# Editing an antibody Fv against ribosomal protein bL21

The target is large ribosomal subunit protein bL21 from Natranaerobius thermophilus.

Target sequence: MYAVIETGGKQYKVSEGDVLEIEKLSQETEEQVTFDKVLLVKDDENVKVGTPVLEEAQVEGTVLEHGKGEKVTVFKYKPKKNYRRKQGHRQPFSKVKIDKIKLNG

Starting Fv, numbered sequentially along each chain: VH: EVQLVQSGAEVKKPGASVKVSCKASGYTGTNLVIHWVRQAPGQGLEWIGYILAKYGETTYRRKFQGRVTMTADTSTSTVYMELSSLRSEDTAVYYCARFTHVLGGSGSTHYWGQGTLVTVSS VL: DVQVTQSPSSLSASVGDRVTITCRSSQSVPEFFDFNLLSWYLHKPGKAPQLLIYEASRRASGVPDRFSGSGSGTDFTLTISSLQPEDFATYYCQQIGRTSATFGQGTKVEIK

Predicted starting complex, target first:
Amino acid sequence: MYAVIETGGKQYKVSEGDVLEIEKLSQETEEQVTFDKVLLVKDDENVKVGTPVLEEAQVEGTVLEHGKGEKVTVFKYKPKKNYRRKQGHRQPFSKVKIDKIKLNG
Amino acid sequence: EVQLVQSGAEVKKPGASVKVSCKASGYTGTNLVIHWVRQAPGQGLEWIGYILAKYGETTYRRKFQGRVTMTADTSTSTVYMELSSLRSEDTAVYYCARFTHVLGGSGSTHYWGQGTLVTVSS
Amino acid sequence: DVQVTQSPSSLSASVGDRVTITCRSSQSVPEFFDFNLLSWYLHKPGKAPQLLIYEASRRASGVPDRFSGSGSGTDFTLTISSLQPEDFATYYCQQIGRTSATFGQGTKVEIK
Repeated sequence: MYAVIETGGKQYKVSEGDVLEIEKLSQETEEQVTFDKVLLVKDDENVKVGTPVLEEAQVEGTVLEHGKGEKVTVFKYKPKKNYRRKQGHRQPFSKVKIDKIKLNG
Repeated sequence: EVQLVQSGAEVKKPGASVKVSCKASGYTGTNLVIHWVRQAPGQGLEWIGYILAKYGETTYRRKFQGRVTMTADTSTSTVYMELSSLRSEDTAVYYCARFTHVLGGSGSTHYWGQGTLVTVSS
Repeated sequence: DVQVTQSPSSLSASVGDRVTITCRSSQSVPEFFDFNLLSWYLHKPGKAPQLLIYEASRRASGVPDRFSGSGSGTDFTLTISSLQPEDFATYYCQQIGRTSATFGQGTKVEIK
């Protein structure tokens, strides 16, 4: 069973037990988070498809940690050889465990 | 069973606005999605846009951007579509709809409101 | 915006005829990871549109076997294998994507 969720403007295919790195959330570590923008849920023999979202679906998760990802080198003109230290903006993220995919209806 | 019940017919002059309501009677969920579709006399079905009622998030077909506004009152499970700067070409039956897709099983259903005739007469 | 074009715009047919209607989308019909969201509707004046086909080829509940859908990508076909008196109506294809739910312009099927 898997779902496709939308969060932070991006889509993620998730199953119960998955751990994802997604756009940083406002919830603190150990807090539960609910993703209501569920685009699709597939179980063994049935698929529910949102238009654009499923009205009766939610994905629950638990925030494991927050952090900043690998540094991203920003070149304003064009990519170049590494003539400066790779000091750029680190992408904030939240690491979330997917606890449950719910179909309420 | 959830039914989509729309407001009654309207007659408007060119340049006016019209606001059509659509109540999802019997709806108990929290994430209602309503599409709006119209059909002018002798014409086909034309999709206008949708609203995600919980968030107030809307997407409009480009043709209608700047003239259409969709809003929602989640406490009554009612959505509204307002079309401004009306022209004679806007004369149509306006439908609200829910498009529910259950693939691989029996349960794909599309729910349509009864339609609201809007007449724009010069 | 996605453009959806049906062909023909109208046709005349007799009861018992095989009718074929085509639908072309300006972009590939969006797939939510594995699924094609193209639908066909039947519409008669004074009634709400009736869903015939979803997921390009699956008949909705209660839809007779004479209706079938096929196609993928940008090109789709609705076939009525043996036209019945109640089948004289206007038919629409609809593409549902993440940001649109565009209808084709319709195909009117008239009695000859």

All structures and binding effects here are computed estimates that await experimental confirmation.

## Heavy Asn31Arg and light Phe32Val

Heavy Asn31 hydrogen-bonds to the backbone of target Asp36, and light Phe32 rests against target Leu40. The predicted effect of these edits on binding is unfavorable, so the starting design remains the baseline.

Heavy Arg31 reaches the backbone of target Glu55, Ala57 and Gly105, while light Val32 touches target Leu40 and Val49. Losing the original hydrogen bond or the aromatic ring may outweigh these additions.

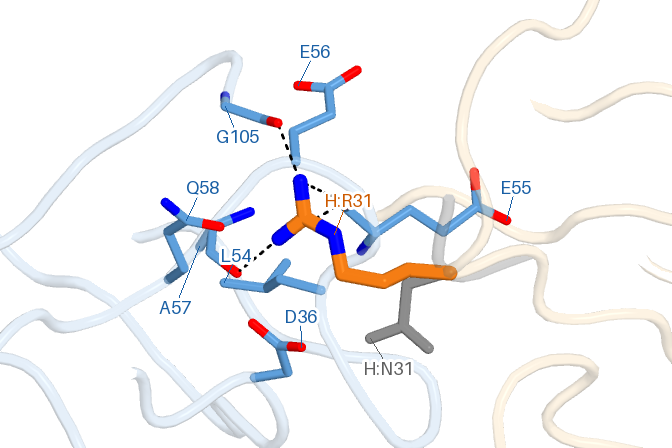
Heavy Asn31Arg near target Asp36, Glu55 and Ala57, with the old side chain gray, the new one orange and target residues blue. These views use one predicted model apiece and draw its polar contacts as dashes; some don't hold up in repeat predictions, and the text doesn't count them.

## Light Phe33Tyr and Ile96Leu

Light Phe33 contacts target Val4, and light Ile96 contacts target Thr51. Modelled binding moves neither up nor down, and the baseline stays.

The pose shifts, with light Tyr33 hydrogen-bonding to target Tyr2 and light Leu96 still against target Thr51. Light Phe35 leaves target Leu40, so gains and losses may cancel.

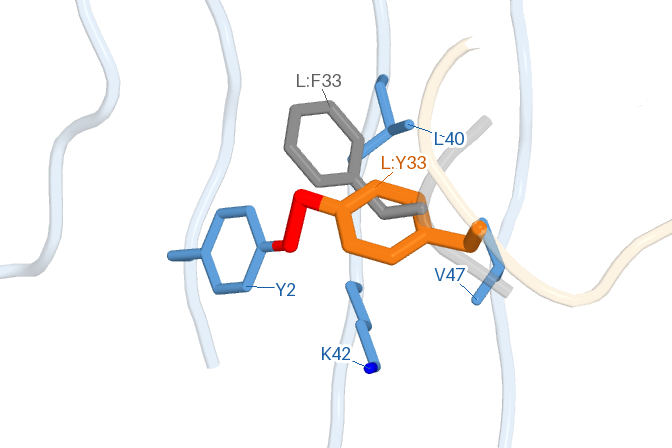
Light Phe33Tyr near target Tyr2, Leu40 and Lys42, with the old binder overlaid on the new pose.

## Heavy Val33Asn and light Leu37Met

Heavy Val33 lies against target Glu55 and bonds to it through its own backbone, while light Leu37 touches target Val49. With these edits, we see looser predicted binding and keep neither.

No reliable pose emerges, so contacts cannot explain the loss.

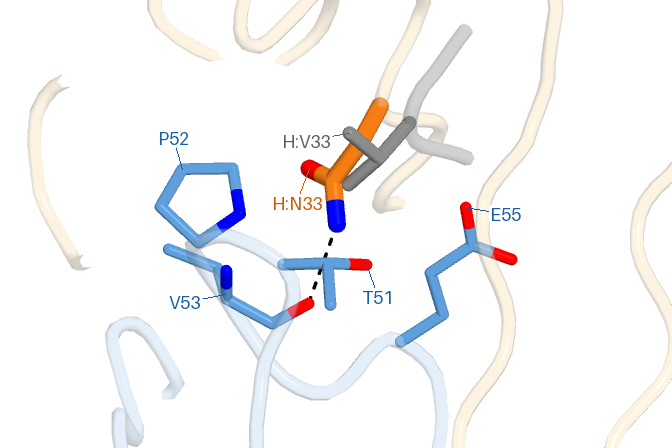
The site of heavy Val33Asn, with target Pro52 and Glu55.

## Heavy Leu32Asn, Lys54Tyr and Glu57Asp

Heavy Leu32 grazes target Glu55. In CDR-H2, heavy Lys54 and Glu57 form salt bridges with target Asp36 and Lys37, respectively. The computed verdict is severe impairment, and the edits are dropped.

The mutant cannot be placed confidently. Tyrosine removes a positive charge and aspartate shortens a negative side chain's reach, plausibly disrupting both bridges, though losing the leucine could also unsettle CDR-H1.

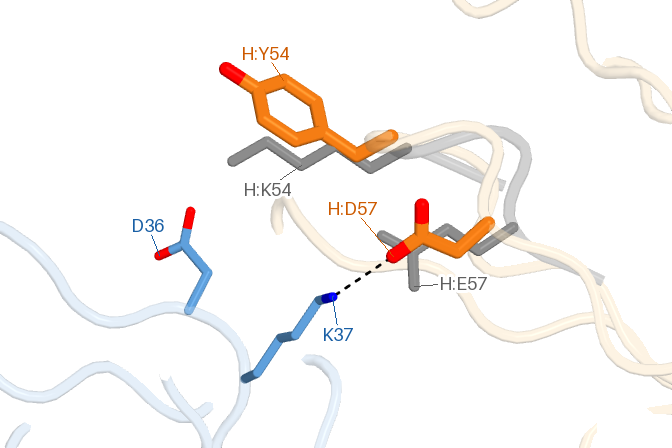
The sites of heavy Glu57Asp and Lys54Tyr, with target Asp36 and Lys37.

## Heavy His101Asn and light Arg98Trp

Heavy His101 in CDR-H3 sits against target Thr51, and light Arg98 in CDR-L3 hydrogen-bonds to target Gln11. This mutant is predicted to win on binding and becomes the baseline.

Light Trp98 covers target Leu39, Leu40, Val49 and Pro52 and bonds to the Leu39 backbone. Heavy Asn101 only brushes the target. A broad ring on a hydrophobic patch is the likelier explanation, although the edits are not separated.

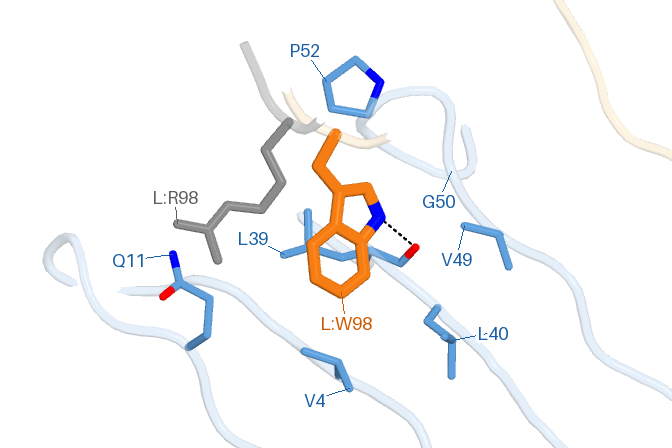
Light Arg98Trp near target Gln11, Leu39, Val49 and Pro52.

## Heavy Gly104Thr and light Glu31Asn

Neither original residue touches the target consistently. The computed call is slightly favorable, and both edits join the baseline.

Heavy Thr104 just grazes target Lys48, and light Asn31 makes no lasting contact. The contacts leave this small gain unexplained.

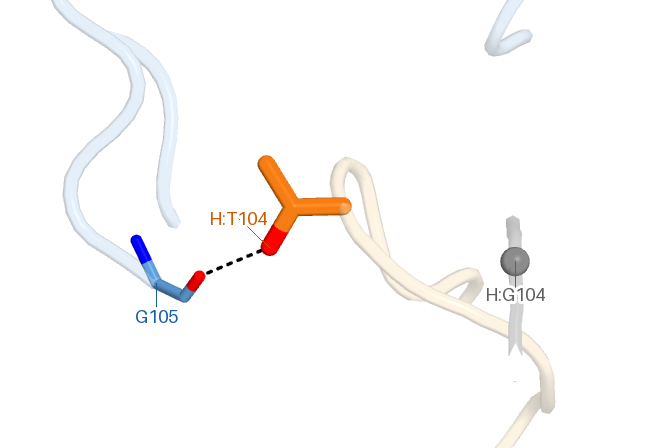
Heavy Gly104Thr near target Gly105, with the old binder overlaid on the new pose.

## Light Phe32Ile and Trp98Arg

Light Phe32 now touches target Val4, while light Trp98 lies across target Leu39, Val49 and Pro52. Predicted binding moves downward, so both aromatics stay.

Light Arg98 forms a salt bridge with target Glu6 but gives up tryptophan's hydrogen bonds to the target backbone and much of its packing. That exchange probably costs binding, though light Ile32, against target Val4 and Leu40, may contribute.

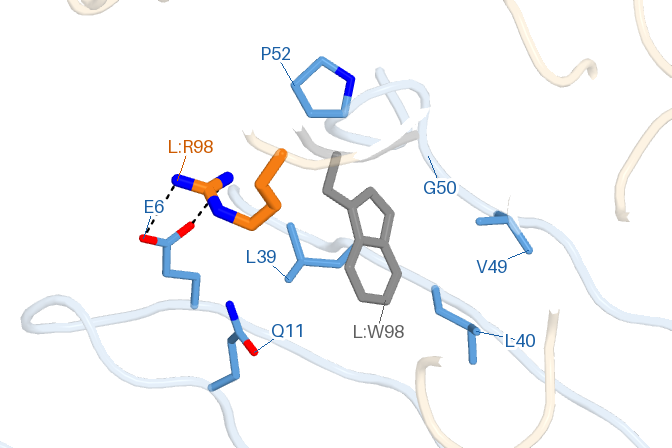
Light Trp98Arg near target Glu6, Leu39, Val49 and Pro52.

## Heavy Val102Leu and Gly107Ser, light Ile96Leu

The backbone of heavy Val102 bonds to target Lys48, heavy Gly107 has no stable contact, and light Ile96 touches target Thr51. With these edits, predicted binding holds steady, as does the baseline.

Both leucines preserve the old contacts and the serine adds none, which probably explains the tie.

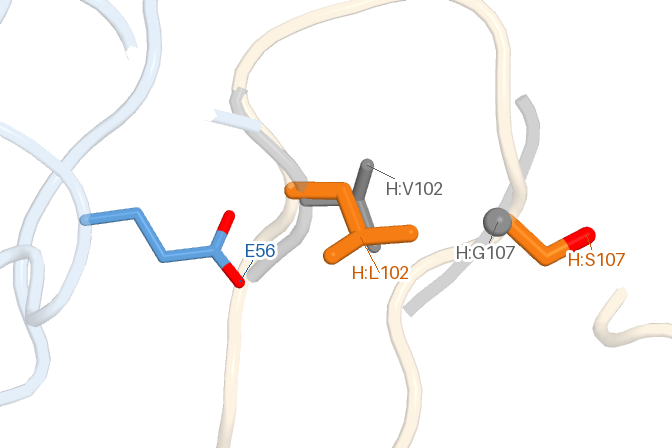
Heavy Val102Leu and Gly107Ser, with target Glu56.

## Heavy Asn31Gly and Val102Leu

Heavy Asn31 bonds to the backbone of target Asp36, and heavy Val102 uses its own backbone to bond to target Lys48. The modelled verdict is impairment, so neither edit is kept.

Both bonds disappear, as does one between heavy Tyr55 and target Asp36. Because the leucine was tolerated in the previous mutant, suspicion falls on the glycine.

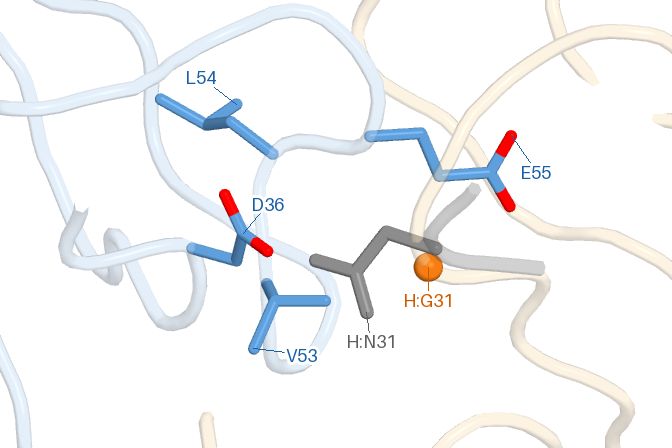
Heavy Asn31Gly near target Asp36, Val53 and Glu55.

## Heavy Val33Tyr and light Leu37Phe

Heavy Val33 meets target Glu55, and light Leu37 meets target Val49. This mutant is predicted to lose heavily to the baseline and is discarded.

There is no trustworthy pose to inspect. Since polar or flexible replacements also fared poorly, at least one site may need its original aliphatic shape.

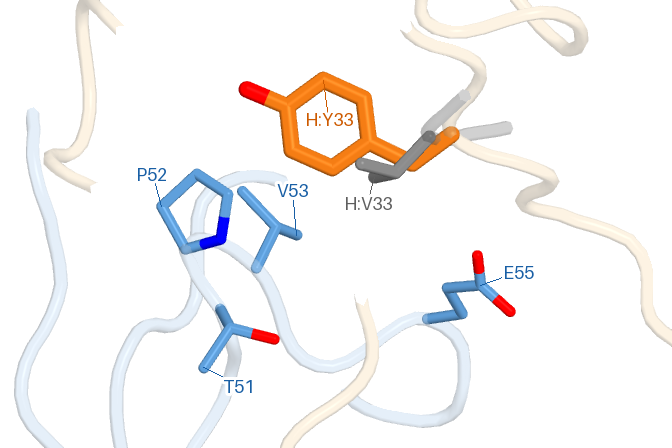
The site of heavy Val33Tyr, with target Pro52 and Glu55.

## Heavy Val102Leu and light Arg58Lys

Target Lys48 bonds to the backbone of heavy Val102 and lies near the like charge of light Arg58. The predicted effect is neutral, leaving the baseline unchanged.

Light Lys58 makes no persistent contact, and heavy Leu102 only skims target Lys48 and Glu56. Reduced repulsion may offset the lost bond.

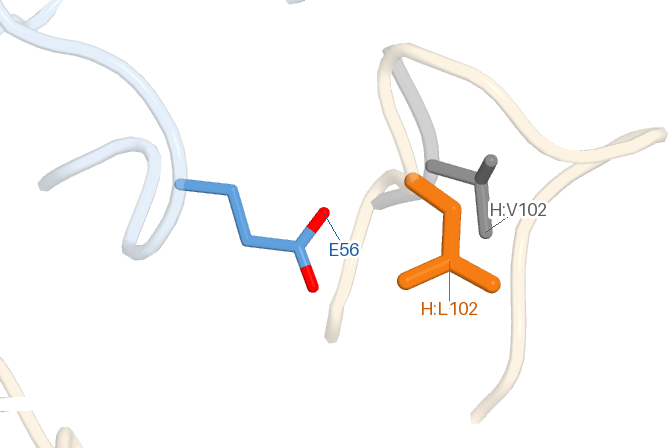
Heavy Val102Leu near target Glu56.

## Heavy His35Asn, Val102His and Leu103Tyr

Heavy His35 bonds to the backbone of target Thr51, and heavy Val102 bonds to target Lys48. Heavy Leu103 nestles among target Lys48, Leu54, Ala57 and Leu103. Computed binding moves slightly upward, and all three edits enter the baseline.

Heavy His102 hydrogen-bonds to target Glu56. Heavy Tyr103 bonds to target Asp43 and Asn46 and reaches target Val41, while heavy Asn35 loses contact. The new CDR-H3 bonds may more than repay that loss.

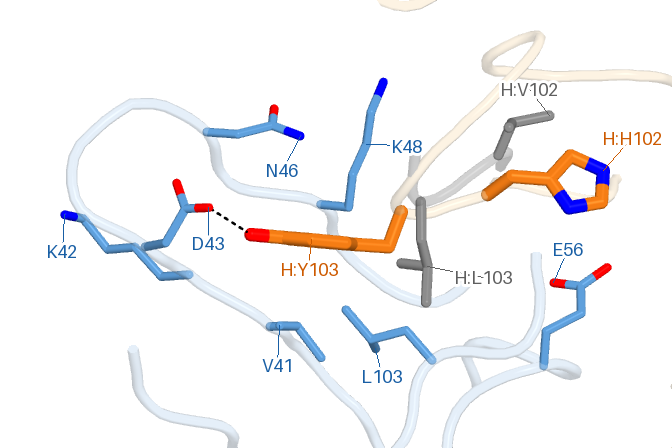
Heavy Leu103Tyr and Val102His near target Asp43, Asn46 and Glu56.

## Heavy Asn35His and Tyr103Leu

These reversions replace heavy Asn35, which has no regular partner, and heavy Tyr103, which bonds to target Asp43 and Asn46. We see essentially steady predicted binding, so the baseline stands.

Heavy His35 regains target Thr51, and heavy Leu103 returns to target Leu54 and Ala57. Only heavy Val102His remains from the preceding trio, suggesting that it supplies that slight gain.

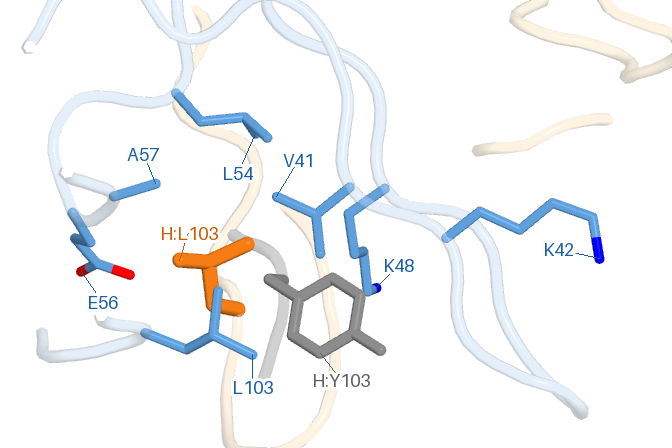
Heavy Tyr103Leu near target Val41, Lys48, Leu54 and Ala57.

## Heavy Tyr55Asp and Arg98Asn

Heavy Tyr55 bonds to target Asp36 and leans on target Lys37, while heavy Arg98 forms a salt bridge with target Glu55. The predicted verdict is impairment, and the baseline is retained.

Heavy Asp55 pairs with target Lys37, and heavy Asn98 hydrogen-bonds to target Glu55. These apparently fail to replace the aromatic contact and the original bridge. Heavy His102 also loses its bond to target Glu56.

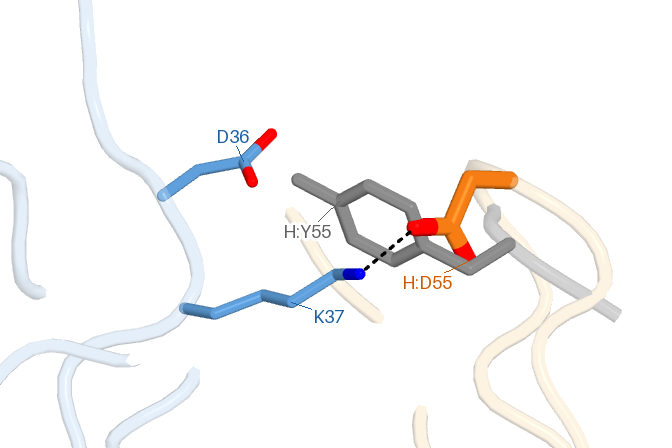
Heavy Tyr55Asp near target Asp36 and Lys37.

## The final design

The best design carries heavy His35Asn, His101Asn, Val102His, Leu103Tyr and Gly104Thr, with light Glu31Asn and Arg98Trp. It is predicted to bind far better than the start, with moderate confidence in the modelled interface.

Final Fv: VH: EVQLVQSGAEVKKPGASVKVSCKASGYTGTNLVINWVRQAPGQGLEWIGYILAKYGETTYRRKFQGRVTMTADTSTSTVYMELSSLRSEDTAVYYCARFTNHYTGSGSTHYWGQGTLVTVSS VL: DVQVTQSPSSLSASVGDRVTITCRSSQSVPNFFDFNLLSWYLHKPGKAPQLLIYEASRRASGVPDRFSGSGSGTDFTLTISSLQPEDFATYYCQQIGWTSATFGQGTKVEIK

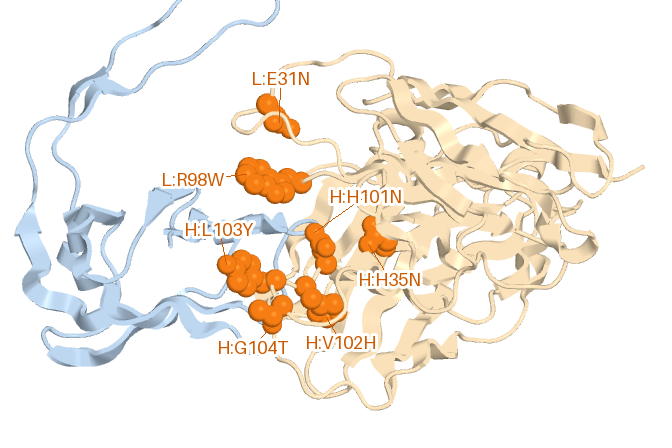
The final complex, with the target pale blue, the binder pale orange and changed side chains as orange spheres.

## What this target wants

The predictions favor hydrophobic cover over target Leu39, Leu40, Val49 and Pro52. Light Trp98 is the best-supported addition, alongside the existing light Phe35 and Leu37 and heavy Val33 and Tyr50.

Around that patch, they favor matched polar partners: heavy Asn31, Lys54 and Tyr55 for target Asp36, heavy Glu57 for target Lys37, heavy Arg98 for target Glu55, and heavy His102 for target Glu56. Light position 96 appears to accept isoleucine or leucine, and heavy Asn35 with Tyr103 does about as well as His35 with Leu103.

They disfavor replacing heavy Asn31, disturbing the heavy chain's salt bridges, shrinking light Phe32, or reshaping heavy Val33 and light Leu37. Each warning comes from combined edits, so the cost at any single position remains an inference.